Designing a nanobody against a UPF0033 domain-containing protein

Our target is a UPF0033 domain-containing protein from a Candidatus Bathyarchaeota archaeon.

Target sequence: MSIKFEKIGEGHFLLEILGYTCPYPTLYTVKTLSKLSSGDLLEVVTDSRPSCETIPQTVEKKGYKVLGVTQIGKALWKMTIKI

Starting nanobody, numbered sequentially along the chain: QVQLQESGGGLVQAGGSLRLSCAASGQIDDSYAMGWFRQAPGKEREFVALIVLSDGDTYYADSVQGRFTISRDNAETTVYLQMNSLKPEDTAVYYCAALDLDRDISLGPEFYWGQGTQVTVSS

Predicted starting complex, target first:
Amino acid sequence: MSIKFEKIGEGHFLLEILGYTCPYPTLYTVKTLSKLSSGDLLEVVTDSRPSCETIPQTVEKKGYKVLGVTQIGKALWKMTIKI
Amino acid sequence: QVQLQESGGGLVQAGGSLRLSCAASGQIDDSYAMGWFRQAPGKEREFVALIVLSDGDTYYADSVQGRFTISRDNAETTVYLQMNSLKPEDTAVYYCAALDLDRDISLGPEFYWGQGTQVTVSS
Repeated sequence: MSIKFEKIGEGHFLLEILGYTCPYPTLYTVKTLSKLSSGDLLEVVTDSRPSCETIPQTVEKKGYKVLGVTQIGKALWKMTIKI
Repeated sequence: QVQLQESGGGLVQAGGSLRLSCAASGQIDDSYAMGWFRQAPGKEREFVALIVLSDGDTYYADSVQGRFTISRDNAETTVYLQMNSLKPEDTAVYYCAALDLDRDISLGPEFYWGQGTQVTVSS
């Protein structure tokens, strides 16, 4: 199990959440978004298939924009979110 | 540093309702989320519901969505779980939980747990 948050470019951040289940990936994504500035991009990588509301649904309810969701491996997902 | 005390468990017929309460004390503030997990015999502890204290956002497991409602009382730092339309598969020990959302995310989640309260739903 691991969580990693890092800057990967100007205004561009990565949050990697591996080995955690609902509700942890969604909670940490929302928390991380609240720390970023308007115009920033956050890439979220997780291997969790939640048994609750998904990350895209939750972050869009909060007013962030999901630019894409891509499966990048077996049970591995990447989401790009604009603040 | 956070203590959690559950109450409200018991025996109820299928289709019935129960309300669980969890009073929190110690170093707890709006940086926390509070909620409920449950554990049935022979199963892993599973998420039920959570409320973020700063903004009141709620999260539910798919298995309880539409039947359970989490709410809070800011004055006492108490959360409630209203459980309606109960089913035999809801039978479990229900644990109150608190999570500090300001904790360094690289350290992972750290929950404070209550002692648990038994909920038994008869058919």

Every structure and binding effect here is computed rather than measured.

We begin with aspartate 55 to serine in CDR2, plus leucine 99 to tyrosine and proline 109 to isoleucine in CDR3. As far as predicted binding goes, these swaps are very detrimental. In the starting design, our parent, Asp55 forms a salt bridge with target Lys62, Leu99 grazes target Leu27, and Pro109 rests against target Tyr20, Tyr24 and Tyr28. The variant cannot be placed reliably, so we cannot say which swap is responsible.

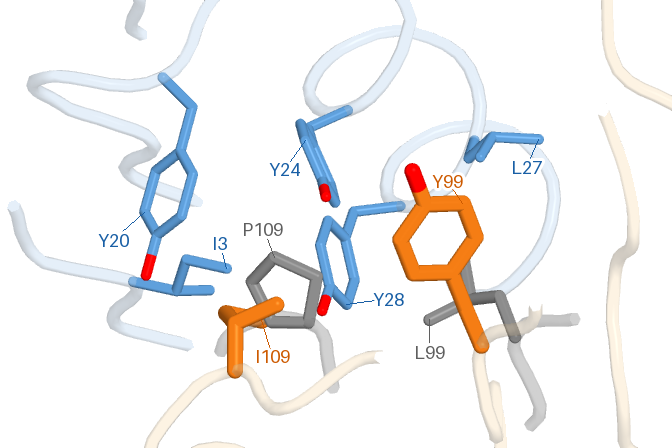
Proline 109 to isoleucine and leucine 99 to tyrosine, with old side chains gray, new ones orange, and target residues including Tyr20, Tyr24 and Tyr28 blue. In every panel, a dashed line is a polar contact in that particular model; the text counts only contacts that most of the models share.

Next come serine 106 to arginine and proline 109 to leucine, both in CDR3. Predicted binding seems weaker than the parent's. Position 106 loses a faint touch on target Ile3, and Leu109 only brushes two of the target tyrosines. Proline's compact ring may suit that aromatic patch better.

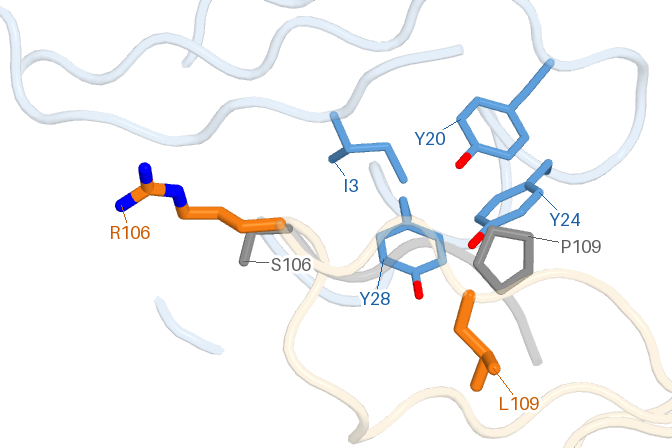
Proline 109 to leucine and serine 106 to arginine, near target Ile3, Tyr20, Tyr24 and Tyr28.

If isoleucine 105 to proline and proline 109 to phenylalanine are engineered into CDR3, the target is predicted to find a looser partner. Phe109 keeps the target tyrosines and adds Ile3, but position 105, which lay against target Ile3, Phe5 and Tyr28, loses Phe5. Relocating a proline may also bend the loop unfavorably.

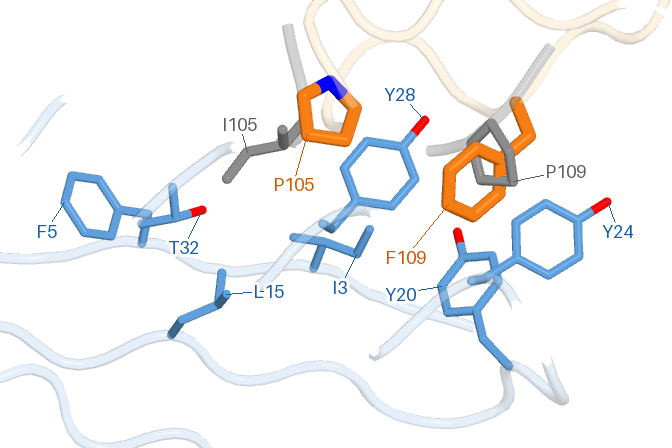
Proline 109 to phenylalanine and isoleucine 105 to proline, near target Ile3, Phe5 and Tyr28.

Binding is modelled for leucine 99 to valine, leucine 101 to phenylalanine and isoleucine 105 to glutamine, all in CDR3, and together they hurt it. Val99 falls out of reach. Phe101 trades a backbone hydrogen bond to target Lys31 for packing against it and Tyr28. Polar Gln105 only skims the greasy patch that isoleucine filled, a plausible cost.

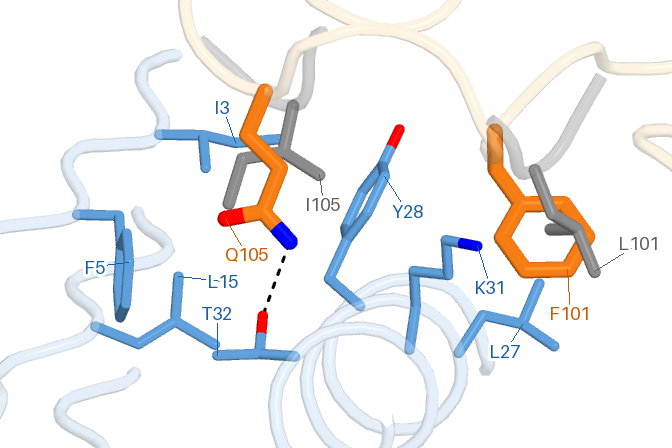
Isoleucine 105 to glutamine and leucine 101 to phenylalanine, near target Ile3, Tyr28 and Lys31.

With leucine 99 to isoleucine and phenylalanine 111 to proline in CDR3, the binder is expected to bind much more tightly. Ile99 settles against target Tyr24, which Phe111 covered and Pro111 now hardly reaches, while binder Leu101 gains target Leu27. The loop perhaps seats better on this helix, though we cannot divide the credit. This becomes the parent.

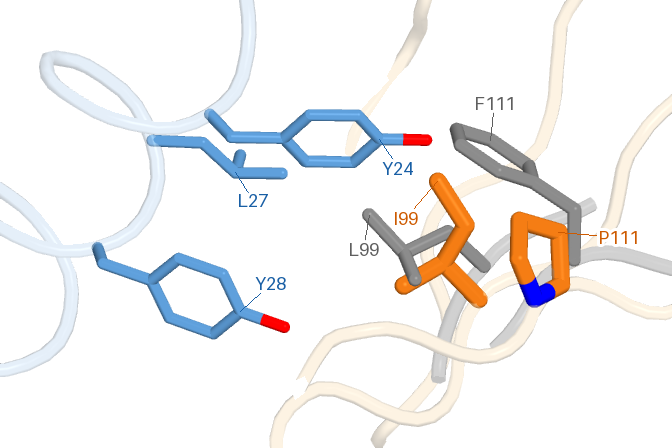
Leucine 99 to isoleucine and phenylalanine 111 to proline, near target Tyr24, Leu27 and Tyr28.

Now take isoleucine 99 to threonine with serine 106 to methionine. For predicted binding, the pair is detrimental. Thr99 lets go of target Tyr24, and Met106 finds no lasting partner. Threonine is probably too small and polar to cover that ring.

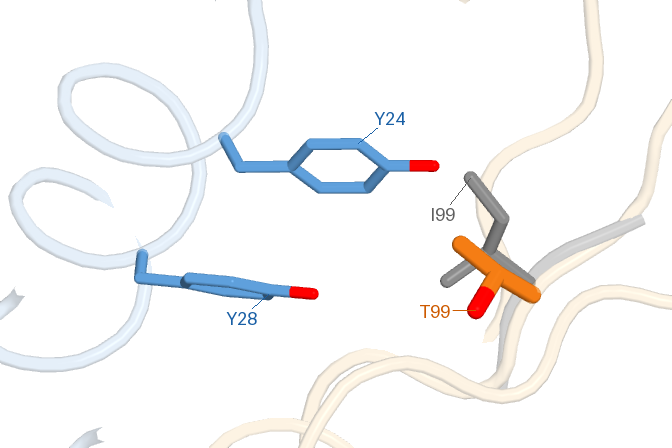
Isoleucine 99 to threonine, near target Tyr24 and Tyr28.

For aspartate 57 to serine in CDR2 with aspartate 102 to tyrosine in CDR3, computed binding strength falls below the parent's. Salt bridges to target Lys62 and Lys31, respectively, become hydrogen bonds, and Tyr102 also leans on Lys31. Giving up both charge pairs at once may be the cost.

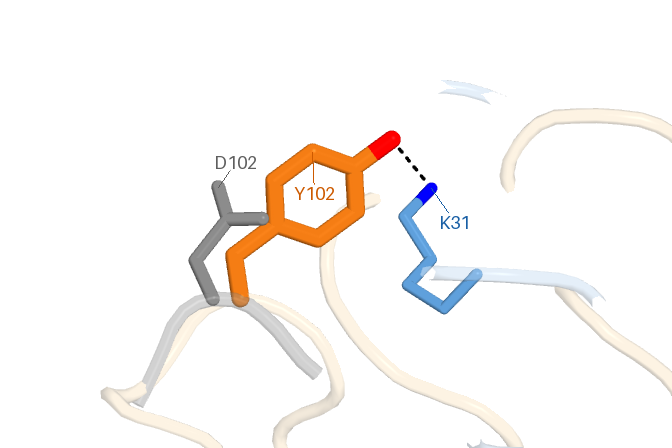
Aspartate 102 to tyrosine, beside target Lys31.

Put leucine 101 to tyrosine and glycine 108 to alanine into CDR3, and we predict a far looser partner. Locally things look richer: Tyr101 keeps its packing and adds hydrogen bonds with target Leu27 and Lys31, while Ala108 meets target Tyr20. But binder framework residue Asp62 loses target Ser51 and Cys52, including a backbone hydrogen bond, suggesting that the whole nanobody shifts.

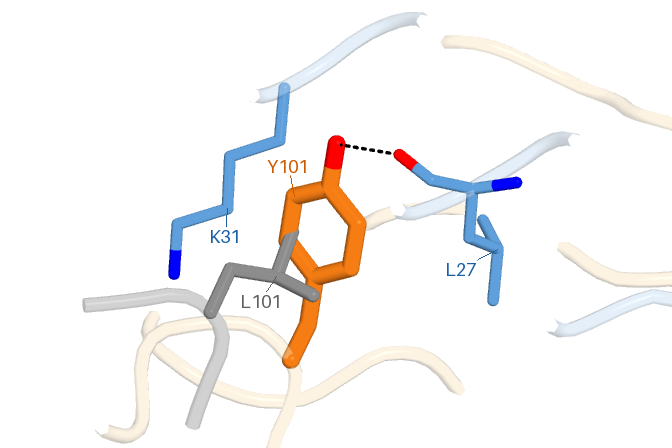
Leucine 101 to tyrosine, beside target Leu27 and Lys31.

We evaluate aspartate 57 to leucine, aspartate 102 to alanine and glycine 108 to lysine, which hurt modelled binding badly. Both salt bridges go: Leu57 merely lies against target Lys62, and Ala102 scarcely reaches Lys31. Lys108 meets target Met1. New CDR3 contacts with Lys31 apparently cannot offset the lost charges or glycine's lost flexibility.

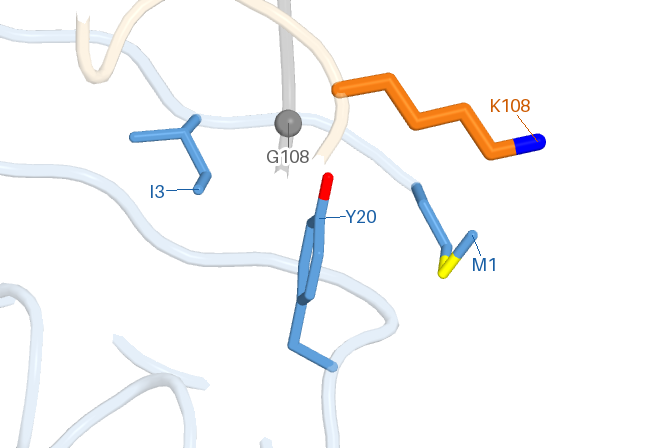
Glycine 108 to lysine, near target Met1, Ile3 and Tyr20.

With tyrosine 59 to threonine in CDR2, serine 106 to phenylalanine and glycine 108 to valine, the binder is expected to bind far less tightly. No trustworthy arrangement emerges, so explanations are tentative. Threonine may be too short to replace Tyr59 against target Thr26 and Leu27, and valine may strain the loop.

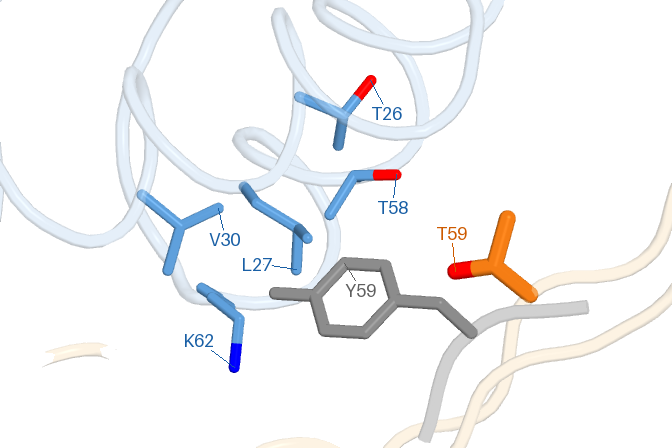
Tyrosine 59 to threonine, near target Thr26, Leu27 and Thr58.

Consider valine 52 to isoleucine in CDR2, isoleucine 99 to phenylalanine and isoleucine 105 to valine. As predicted binding goes, they are strongly detrimental. Yet Ile52 and Phe99 both gain packing on target Leu27, and Val105 adds target Phe5, with the earlier partners retained. The contacts do not explain this result.

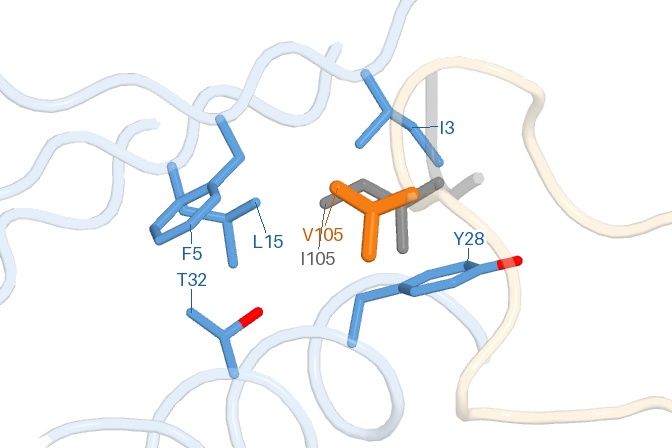
Isoleucine 105 to valine, near target Ile3, Phe5 and Tyr28.

For isoleucine 99 to leucine, leucine 107 to tyrosine and proline 109 to phenylalanine, all in CDR3, predicted strength is far below the parent's. Leu99 keeps target Tyr24, and position 107 stays unengaged. Phe109 loses target Tyr20 and Tyr28, and binder Leu101 leaves target Leu27. Again, proline may be holding the loop in shape.

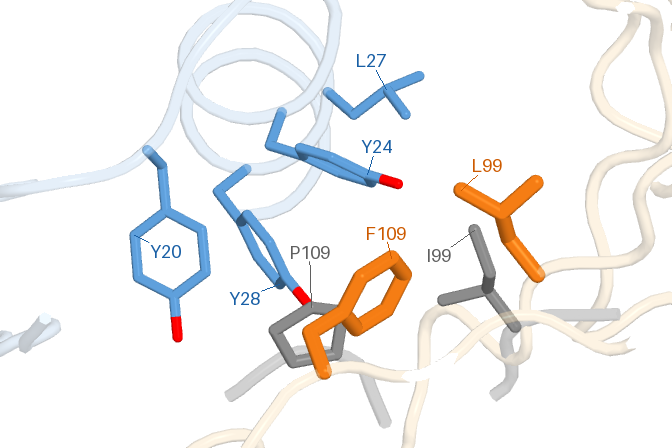
Proline 109 to phenylalanine and isoleucine 99 to leucine, near target Tyr20, Tyr24 and Tyr28.

Given aspartate 57 to glutamate and aspartate 102 to tyrosine, the target should, by prediction, find a much looser partner. Glu57 keeps the salt bridge to target Lys62, while Tyr102 replaces the one to Lys31 with a hydrogen bond and packing. Binder Asp62 again leaves target Ser51 and Cys52, so the bulkier side chains may displace the framework.

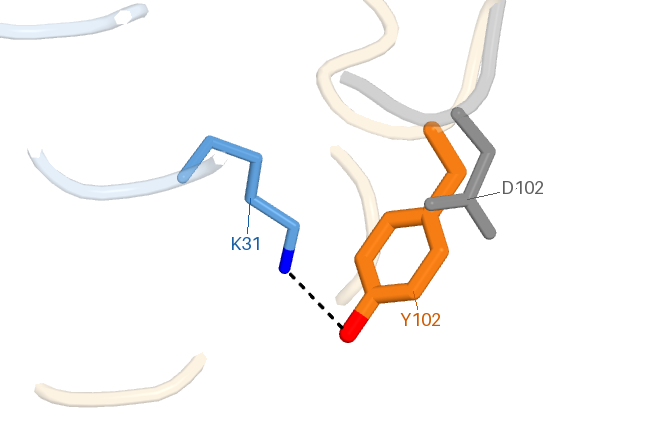
Aspartate 102 to tyrosine, beside target Lys31.

We model aspartate 57 to serine with serine 106 to arginine, which neither helps nor hurts predicted binding appreciably. Ser57 hydrogen-bonds to target Lys62, and Arg106 skims target Ile3, Lys4 and Phe5. The salt bridge may be dispensable, or arginine may compensate. This also casts suspicion on Tyr102 in the earlier trial with Ser57. The parent stays.

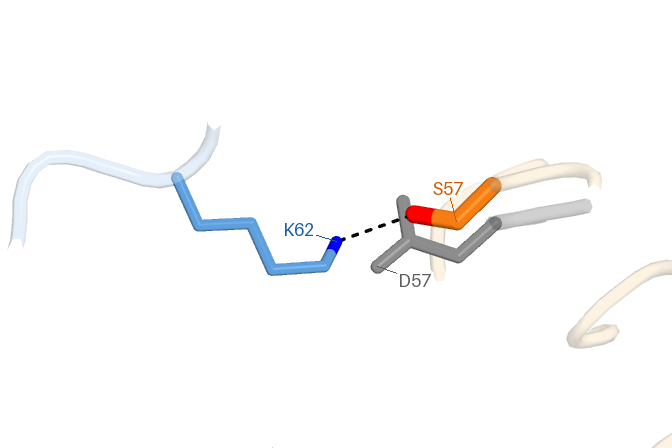
Aspartate 57 to serine, beside target Lys62.

With isoleucine 99 to leucine, leucine 101 to methionine and serine 106 to arginine, the binder is expected to bind more tightly. Leu99 keeps target Tyr24, and Arg106 touches the target only lightly. Met101 stays on target Leu27 and trades packing on Lys31 for a backbone hydrogen bond. That lysine loses its salt bridge with binder Asp102 but gains binder Arg103's backbone and Ile105's side chain. Flexible methionine may permit this rearrangement, though no swap is isolated. All three enter the new parent.

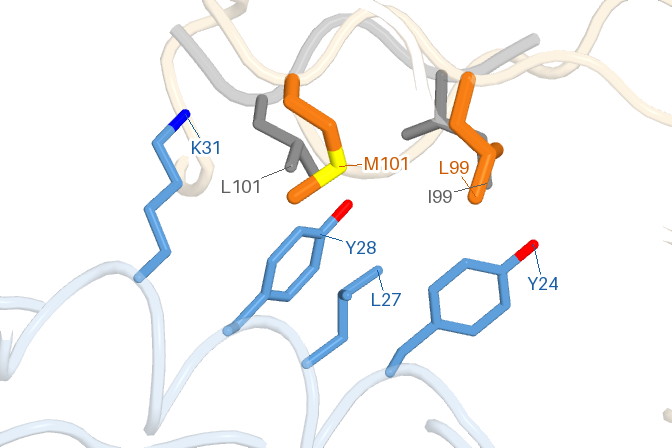
Leucine 101 to methionine and isoleucine 99 to leucine, near target Tyr24, Leu27 and Lys31.

Then come aspartate 57 to glutamine and isoleucine 105 to tryptophan. For computed binding, they are highly detrimental. Gln57 reduces the salt bridge with target Lys62 to a hydrogen bond. Trp105 keeps target Tyr28 but abandons Ile3 and Lys31 for Leu27. Binder Arg103 and Pro109 lose target Lys31 and Tyr28, respectively, suggesting that the large ring pushes the loop aside.

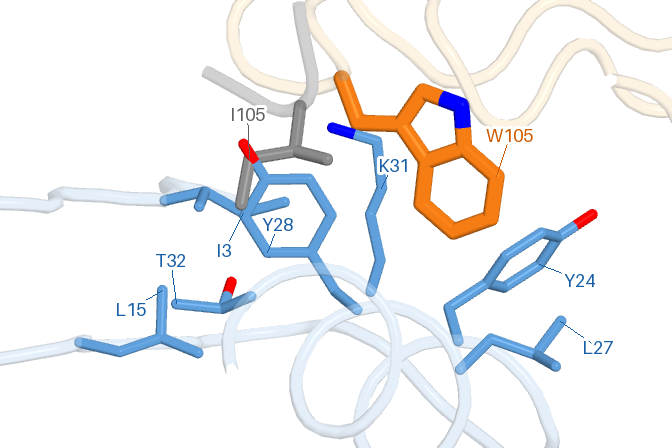
Isoleucine 105 to tryptophan, near target Ile3, Leu27, Tyr28 and Lys31.

For arginine 103 to glutamine with arginine 106 to leucine in CDR3, predicted binding seems much weaker than the parent's. Leu106 lies more firmly against target Ile3 and Lys4, and binder Asp102 regains its salt bridge, but position 103 loses its backbone hydrogen bond to target Lys31. Since glutamine has the same backbone, the loop has presumably moved.

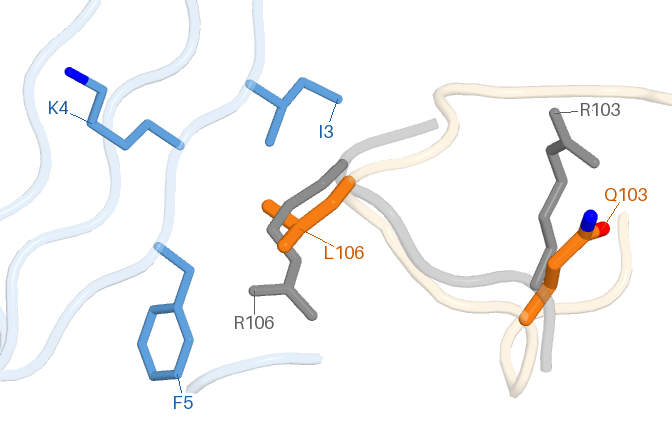
Arginine 106 to leucine and arginine 103 to glutamine, near target Ile3, Lys4 and Phe5.

The best design overall carries leucine 101 to methionine, serine 106 to arginine and phenylalanine 111 to proline, with position 99 back at leucine. It is predicted to bind far better than the start, with a confidently modelled interface.

Final sequence: QVQLQESGGGLVQAGGSLRLSCAASGQIDDSYAMGWFRQAPGKEREFVALIVLSDGDTYYADSVQGRFTISRDNAETTVYLQMNSLKPEDTAVYYCAALDMDRDIRLGPEPYWGQGTQVTVSS

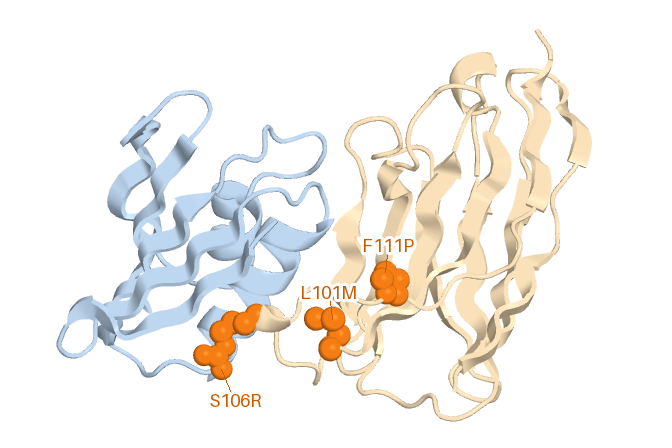
The final complex, with the target pale blue, the binder pale orange and the side chains that differ from the start as orange spheres.

So what does this target want? The predictions favor moderately sized hydrophobic side chains along its helix: leucine or isoleucine at binder position 99 against target Tyr24, methionine at 101 against Leu27, isoleucine at 105 between Ile3 and Tyr28, and proline at 109 among the tyrosines. They favor a CDR3 whose backbone meets target Lys31, as in the design with Arg103, Arg106 and Pro111.

Elsewhere, binder Leu50 and Tyr59 cover target Leu27, Phe37 and Phe47 meet target Pro23, and Asp62 holds target Ser51. Binder Asp57 pairs with target Lys62, though serine is tolerated alongside Arg106. With the caution that swaps always come in groups, the predictions argue against aromatic rings at 99, 101, 102 and 105, polar side chains at 99 and 105, and replacing Gly108 or Pro109. Above all, they disfavor extra local contacts that come at the expense of the rest of the interface.